Interviewer: How does a nanobody hold a site that mixes acidic and basic side chains on helices with a glycine-rich tail offering much exposed backbone? The target is a PucR C-terminal helix-turn-helix domain-containing protein from Pseudonocardia.

Target sequence: MLLALLGHERLGGFADAVLGPCDADPRGPELLRAVAAFVEHNGHWEATATALGVHRHTVRNRITAAEQVSGRRLSAAQDRHELWLALQARDLGRAGTDGVSPGGNGADRL

Starting nanobody: QVQLQESGGGLVQAGGSLRLSCAASERLDSIYAMGWFRQAPGREREFLAQISMITGRTYYAESVKDRTTISRDNAKNTVYLEMNNLNADDTGIYFCAAATKYGGVGAEDYDYWGQGTQVTVSS

Predicted complex (target, then binder):
């Protein structure tokens, strides 16, 4: 992976700067879950709602809250790309732990 | 304040399988990650598996990856551990844990723990 060639310290600092505002909010996990699904589906509202198993207006409300907390515009491609990269950096940190491997199949993604 | 309750432990024959459940008192979408650990007498807790509640991605201890699955059911606020091809070395107390902050996979990254459920593998 291209991201695996970067140092963990640089990636960790980037991820903390980008995702930290959401982490500090009491709703953090709910907002980050919505952001993760939204960026994974390239900003497509219907696909995001399906992936989360909620109504489209619930996705919109959570994304709006995440925008307010993070100061980012999820309608903007650059903000979506940076959020996606930050989420990948967190995954690489976990997968880089000695004796730990990421899950290998798509059936676990539900 | 998260309360966790494991179930599904007990006596299992070597070569058999286990399926453990962990019911959480909070909605799973308000938790960063759920993990499973085990502890044999006189040993430290050993990481087995983690599932991210943010992305749904899973992570496994290399030693058990080929026979272990962590999964979730958000409707029941429950996380599961399934492990196949059990042997005597799998005997121990199995713990469910919840992380309410972003962190890694080690025991120190989890702030809420269940009471544990005993799994005993007989030959």
């Amino acid at each position: 992976m291209l991201l695996a060639l970067l140092g963990h310290e640089r990636l960790g600092g980037f991820a903390d700067a980008v995702l930290g505002p959401c982490d500090a909010d009491p709703r953090g996990p709910e907002l980050l879950r919505a952001v993760a699904a939204f960026v994974e589906h390239n900003g497509h509202w219907e696909a995001t709602a399906t992936a989360l198993g909620v109504h489209r207006h619930t996705v919109r409300n959570r994304i709006t809250a995440a925008e307010q907390v993070s100061g980012r515009r999820l309608s903007a491609a650059q903000d979506r790309h940076e959020l996606w990269l930050a989420l990948q950096a967190r995954d690489l940190g976990r997968a880089g732990t000695d004796g730990v491997s990421p899950g290998g199949n798509g059936a676990d993604r539900l | 304040q998260v309360q966790l309750q494991e179930s599904g432990g007990g006596l299992v024959q070597a070569g058999g399988s286990l399926r453990l459940s962990c019911a959480a008192s909070e909605r799973l979408d308000s938790i960063y990650a759920m993990g499973w650990f085990r502890q044999a007498p006189g040993r430290e807790r050993e990481f087995l598996a983690q599932i991210s509640m943010i992305t749904g991605r899973t992570y496994y201890a290399e030693s058990v990856k080929d026979r272990t699955t962590i999964s979730r059911d958000n409707a029941k606020n429950t996380v599961y551990l399934e492990m196949n091809n059990l042997n005597a070395d799998d005997t121990g107390i199995y713990f469910c844990a919840a992380a309410t902050k972003y962190g890694g996979v080690g025991a120190e990254d989890y702030d809420y723990w269940g009471q544990g459920t005993q799994v005993t593998v007989s030959s």

Designer: It has to reconcile charge, shape and hydrogen bonding across those surfaces. All structures and binding effects here are inferred by computation, not observed. Numbering runs sequentially along each chain, without an antibody scheme. Each round tests a change to the binder against the reference, the best design so far.

Interviewer: Take Y59→H, in CDR2. The tyrosine hydrogen-bonds to target D91 and lies against R94, A95 and P102. What happens?

Designer: The modelled interaction gets weaker. Histidine keeps only the A95 contact, the pose shifts, and binder T58 and Y60 lose backbone bonds to the target's tail. The smaller ring probably cannot span the helix and tail as tyrosine does.

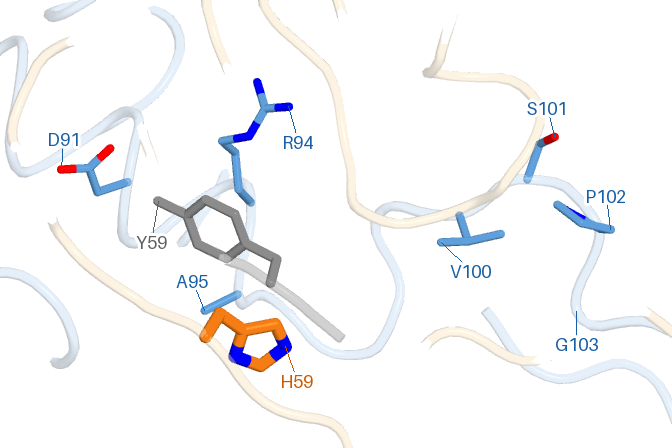
Y59→H near target D91, R94, A95 and P102, with the old side chain gray, the new one orange and target residues blue. The close-ups each come from a single predicted structure, whose polar contacts are dashed; some don't hold up in repeat predictions, and the text doesn't count them.

Interviewer: What about Y102→N, in CDR3, where the ring rests against target R90 and R94?

Designer: It is predicted to be beneficial, and this design becomes the reference. Asparagine still touches R90 and adds a hydrogen bond to R94. A compact amide that can accept a bond from arginine seems to suit this spot better than a bulky ring.

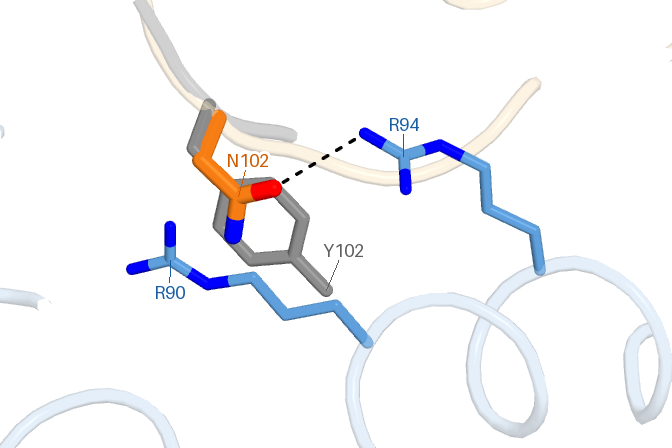
Y102→N beside target R90 and R94.

Interviewer: Also in CDR3, V105 sits against target R94 and T97. How does V105→H fare?

Designer: Predicted binding is weaker. Histidine leaves both partners for target V100, and new contacts between CDR2 and the tail do not compensate. The small branched valine may simply fit better beside R94.

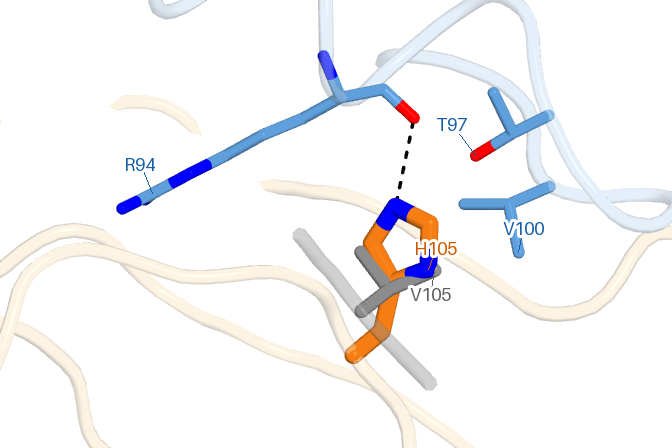
V105→H with target R94, T97 and V100.

Interviewer: T58, in CDR2, makes a backbone-to-backbone hydrogen bond with target G103. What does T58→I do?

Designer: The change is predicted to be neutral, so threonine stays. Isoleucine preserves the bond and adds some packing on G103. A main-chain bond can plausibly survive a swap between uncharged, similarly branched side chains.

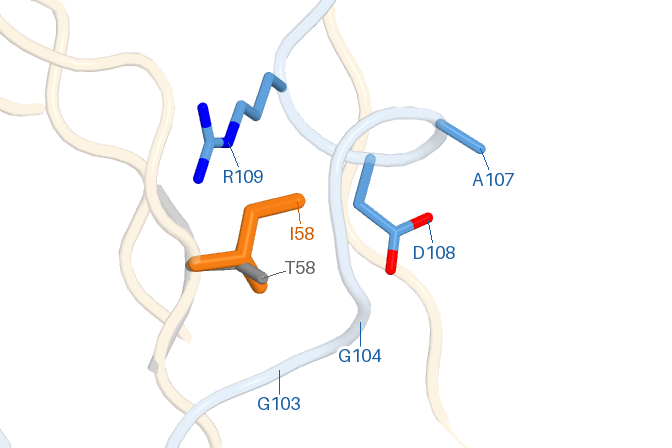
T58→I near target G103, G104 and A107 to R109.

Interviewer: In CDR1, Y32 hydrogen-bonds to target D23 and nestles against D23, P29 and L32. And Y32→M?

Designer: That is predicted to destabilize the complex. Methionine retains the nonpolar contacts with P29 and L32 but loses D23 altogether. The likely cost is the hydroxyl, which lets tyrosine serve an acid and a hydrophobic patch at once.

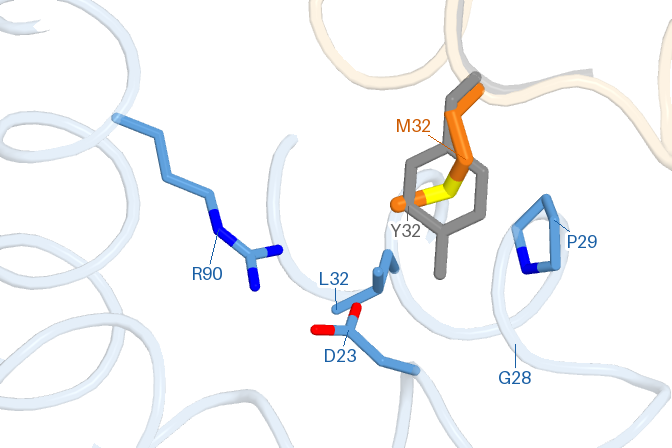
Y32→M among target D23, P29 and L32.

Interviewer: M53, in CDR2, bonds to target R33 through its backbone. What comes of M53→D?

Designer: Predicted binding is about the same, and the reference stands. Aspartate forms a salt bridge with R33, but binder D29 loses its backbone bond to that arginine. The gain may amount to an exchange of partners.

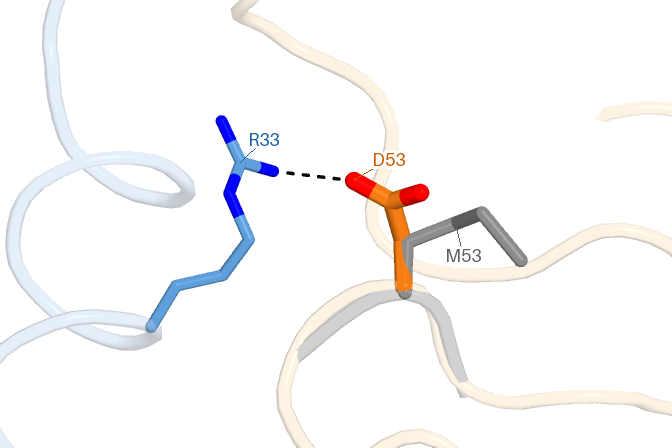
M53→D beside target R33.

Interviewer: Consider Y59→K. The reference tyrosine bonds to target D91 and touches D91, R94, A95 and P102.

Designer: The modelled interaction gets much weaker. Lysine still brushes R94 and A95, but it bonds to the backbone of D91 and forms no salt bridge. The pose shifts, costing binder F47 its contact with target V100 and binder Q50 its bond to R94. A flexible chain seems a poor substitute for a rigid ring here.

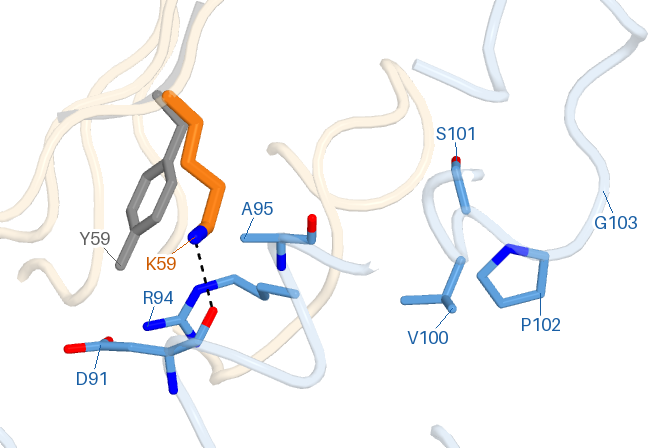
Y59→K near target D91, R94, A95 and P102.

Interviewer: G56, in CDR2, has no lasting contact with the target. What is the effect of G56→L?

Designer: It is predicted to stabilize the complex, and the reference now carries it along with N102. Leucine lies against target R33 and D108, probably filling a gap between helix and tail. In CDR1, R27 gains a salt bridge and D29 a backbone bond with target E30, so part of the benefit may be indirect.

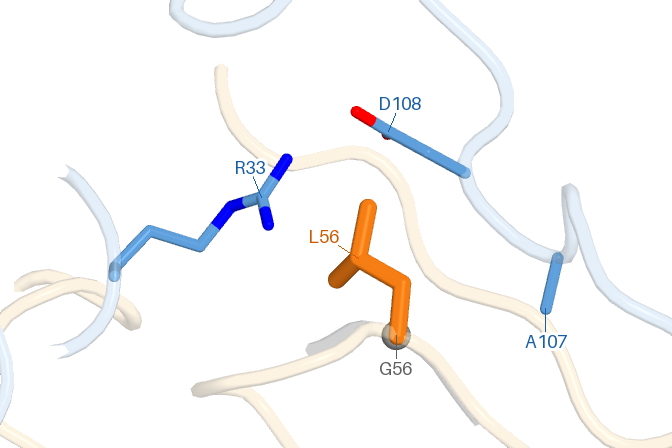
G56→L with target R33, A107 and D108.

Interviewer: How about Y59→R, replacing the tyrosine that bonds to target D91 and covers R94, A95 and P102?

Designer: Predicted binding is weaker. Arginine bonds only to the backbone of D91, the packing disappears and the pose moves. As with lysine, a positive charge near an acid does not guarantee a salt bridge, presumably because the geometry is unsuitable.

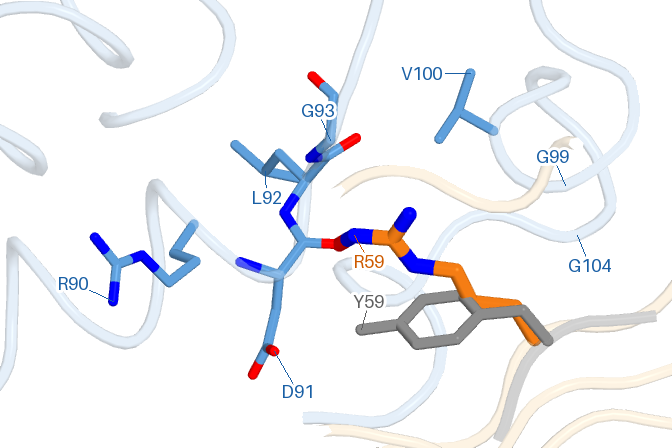
Y59→R near target R90, D91, G99 and V100.

Interviewer: R27, in CDR1, forms a salt bridge with target E30 but also sits near the like charge of target R62. What follows from R27→G?

Designer: The change is predicted to be very harmful. Glycine makes no stable contact, and binder I54 and R72 lose contacts with target R33 and D108. The salt bridge apparently outweighs any repulsion, though glycine may also loosen the loop.

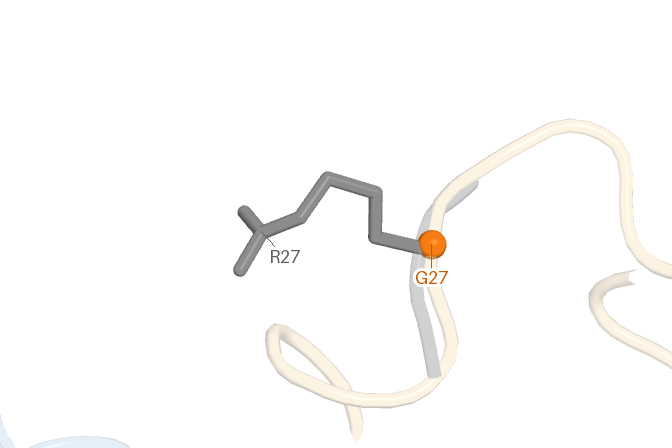
R27→G with the old binder laid onto the new pose, and no target residue close enough to be drawn.

Interviewer: R57, in CDR2, leans on target D91 and forms a salt bridge with it. What does R57→K give?

Designer: Much weaker predicted binding. Lysine pairs with target E40 and touches W84 instead, the pose shifts, and CDR1 loses its bonds to E30. Charge alone seems insufficient, and arginine's broad, flat guanidinium group may be what holds D91.

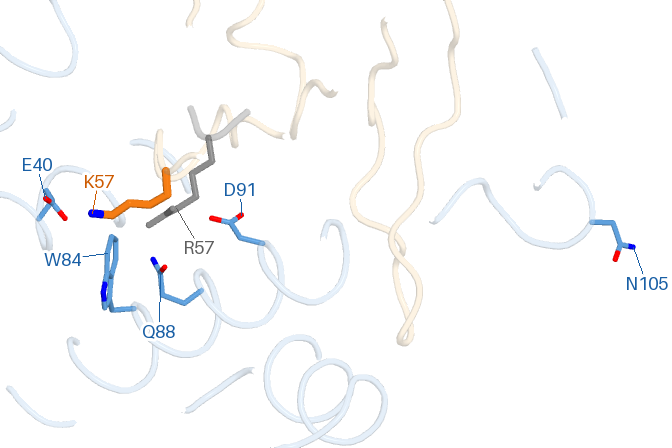
R57→K with target E40, W84, Q88 and D91.

Interviewer: Now T58→D. In this reference, the threonine bonds to the backbone of target G103 and G104.

Designer: This is predicted to be strongly deleterious. Aspartate keeps the G103 bond and gains a salt bridge with target R109, but the G104 bond goes, the pose shifts and CDR1 releases E30. Since isoleucine is tolerated in an earlier reference, the charge is the likelier problem, perhaps by drawing the tail into another arrangement.

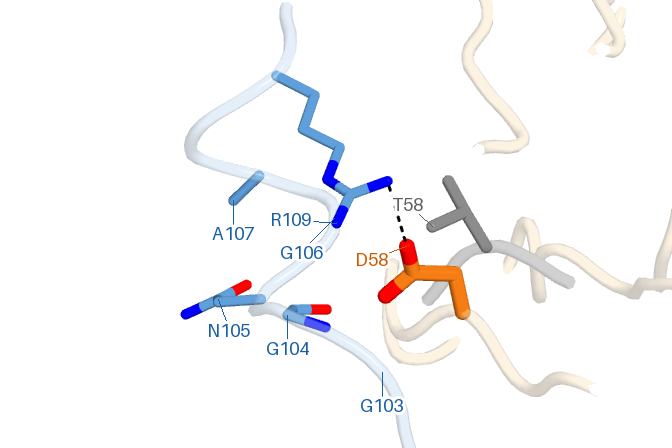
T58→D beside target G103, G104 and R109.

Interviewer: I31, in CDR1, only grazes target P29. What about I31→T?

Designer: It is predicted to be harmless, with no gain to carry forward. Threonine is just as marginal a neighbor of P29, which suggests that this side chain contributes little. Binder T55 picks up contacts with target D91 without altering the outcome.

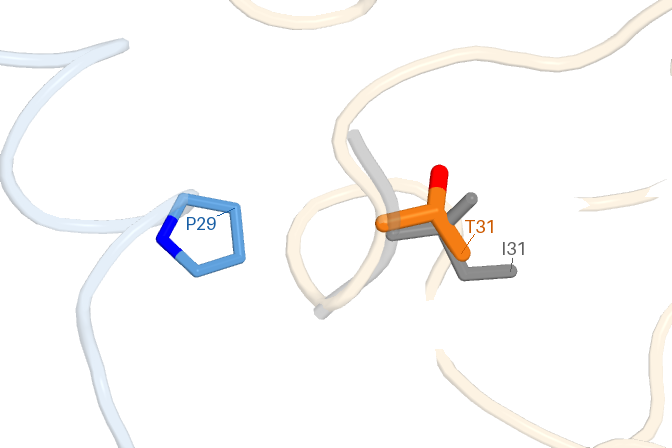
I31→T near target P29.

Interviewer: N102 touches target R90 and hydrogen-bonds to R94. With leucine now at binder position 56, how does N102→Y fare?

Designer: The modelled interaction gets far weaker. The ring settles among target L19, L32, L87 and R90 and bonds to D91 and the backbone of L87. Yet the R94 bond is gone, as are CDR1's bonds to E30. Tyrosine seems to gain its local packing at the expense of the wider fit, and asparagine is favored with either glycine or leucine at 56.

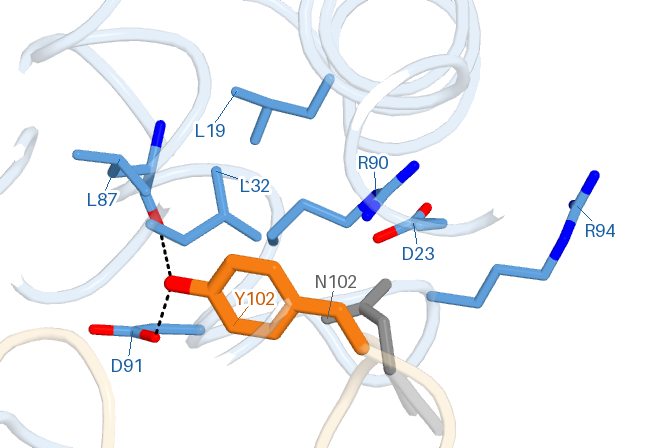
N102→Y among target L19, L32, L87, R90, D91 and R94.

Interviewer: L56 rests against target R33 and D108. What happens with L56→K?

Designer: It is predicted to destabilize the complex severely. Lysine loses both contacts and makes only a backbone bond with target G106, while CDR1 again loses E30. Its charge may be unwelcome beside R33. Neither glycine nor lysine supplies leucine's nonpolar packing, which likely explains the preference.

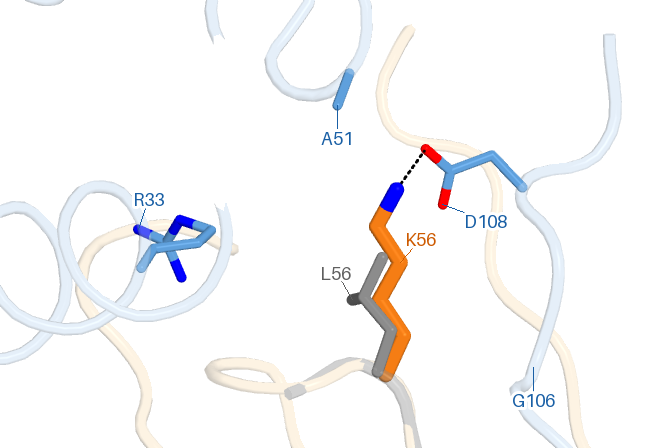
L56→K with target R33, G106 and D108.

Interviewer: And Y59→G, removing the side chain that bonds to target D91 and packs against R94, A95 and P102?

Designer: Predicted binding is far weaker. Glycine holds nothing consistently, the pose shifts, and binder Y32, Q50 and T58 lose contacts with target L32, R94 and G103, respectively. The tyrosine appears to position much of the interface around it.

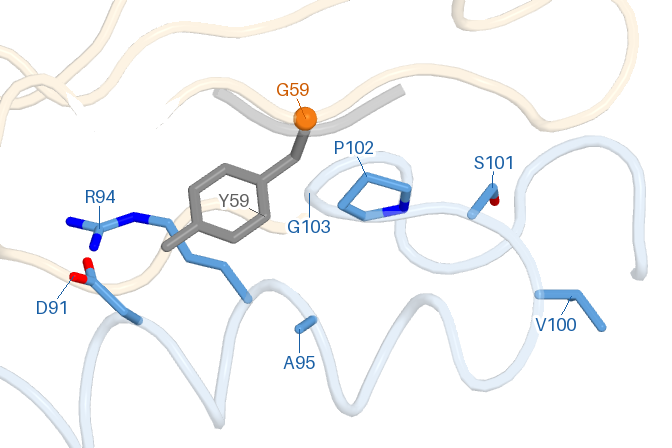
Y59→G near target D91, R94, A95 and P102.

Interviewer: T55, in CDR2, makes only glancing contact with target R33 and D91. What does T55→N bring?

Designer: The modelled interaction is essentially unchanged, so the reference keeps threonine. Asparagine does hydrogen-bond to D91. That acid already has binder R57 and Y59 as partners, so another may barely repay the cost of displacing water.

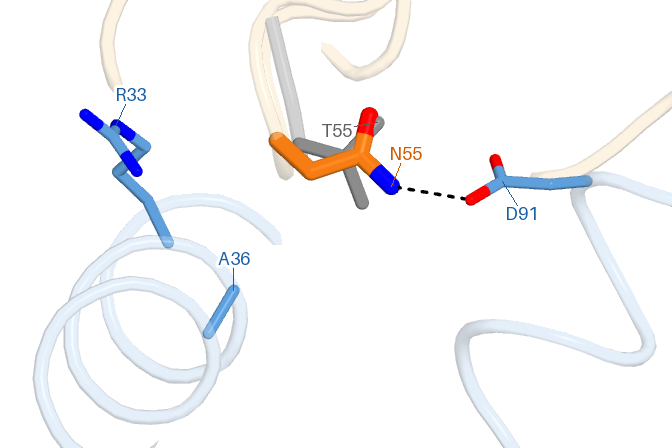
T55→N with target R33, A36 and D91.

Interviewer: What of Y59→T, again starting from the tyrosine's bond to target D91 and its contacts with R94, A95 and P102?

Designer: It is predicted to be highly deleterious. Threonine touches only A95, the pose moves, and the binder loses contacts with target V100 and G103. It has a hydroxyl, but probably lacks the reach to use it on D91 and the surface to cover P102.

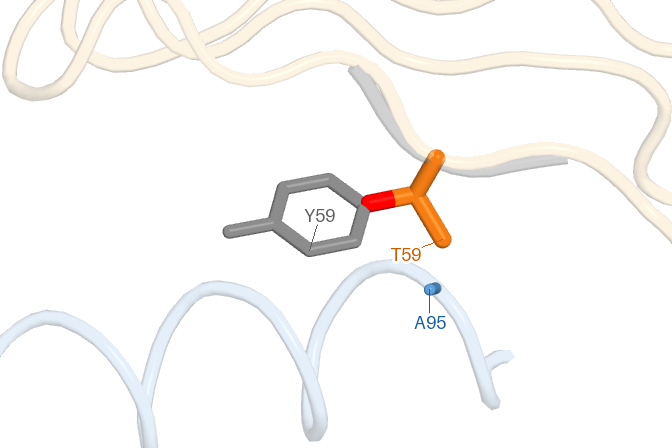
Y59→T beside target A95, with the old binder laid onto the new pose.

Interviewer: Which design comes out best overall?

Designer: The one carrying G56→L/Y102→N. Its predicted binding is far stronger than the starting nanobody's, and its interface is modelled with confidence.

Final nanobody: QVQLQESGGGLVQAGGSLRLSCAASERLDSIYAMGWFRQAPGREREFLAQISMITLRTYYAESVKDRTTISRDNAKNTVYLEMNNLNADDTGIYFCAAATKNGGVGAEDYDYWGQGTQVTVSS

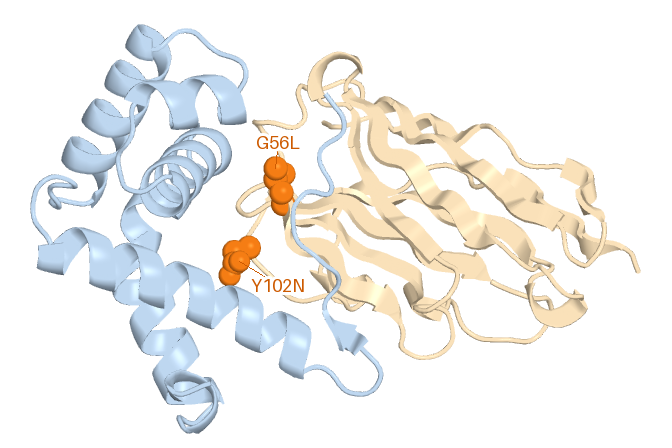
The whole final complex, with the target pale blue, the binder pale orange and the side chains that differ from the start as orange spheres.

Interviewer: So what does this target want from a binder?

Designer: The predictions favor a precise fit around target D91 and R94. Binder position 59 needs tyrosine, whose hydroxyl and ring link that helix to the tail, and every replacement tried shifts the pose and weakens predicted binding. Position 57 favors arginine against D91. Beside R94, the preference is for compact side chains, a polar asparagine at 102 and a nonpolar valine at 105.

On the neighboring helix, the predictions favor binder R27 paired with target E30, and binder Y32 bonded to D23 while covering P29 and L32. Position 56 favors nonpolar leucine against target R33 and D108. Binder T58, Y60 and E62 hold the tail through backbone bonds, though only 58 is tested, and it favors an uncharged side chain. Positions 31, 53 and 55 tolerate the changes tried without gaining from them.

The predictions argue against lysine at 56 or 57, acid at 58, glycine at 27 and a bulky ring at 102 or 105. They also warn against counting on a new salt bridge or hydrogen bond, particularly when it comes with a shifted pose or the loss of CDR1's hold on target E30.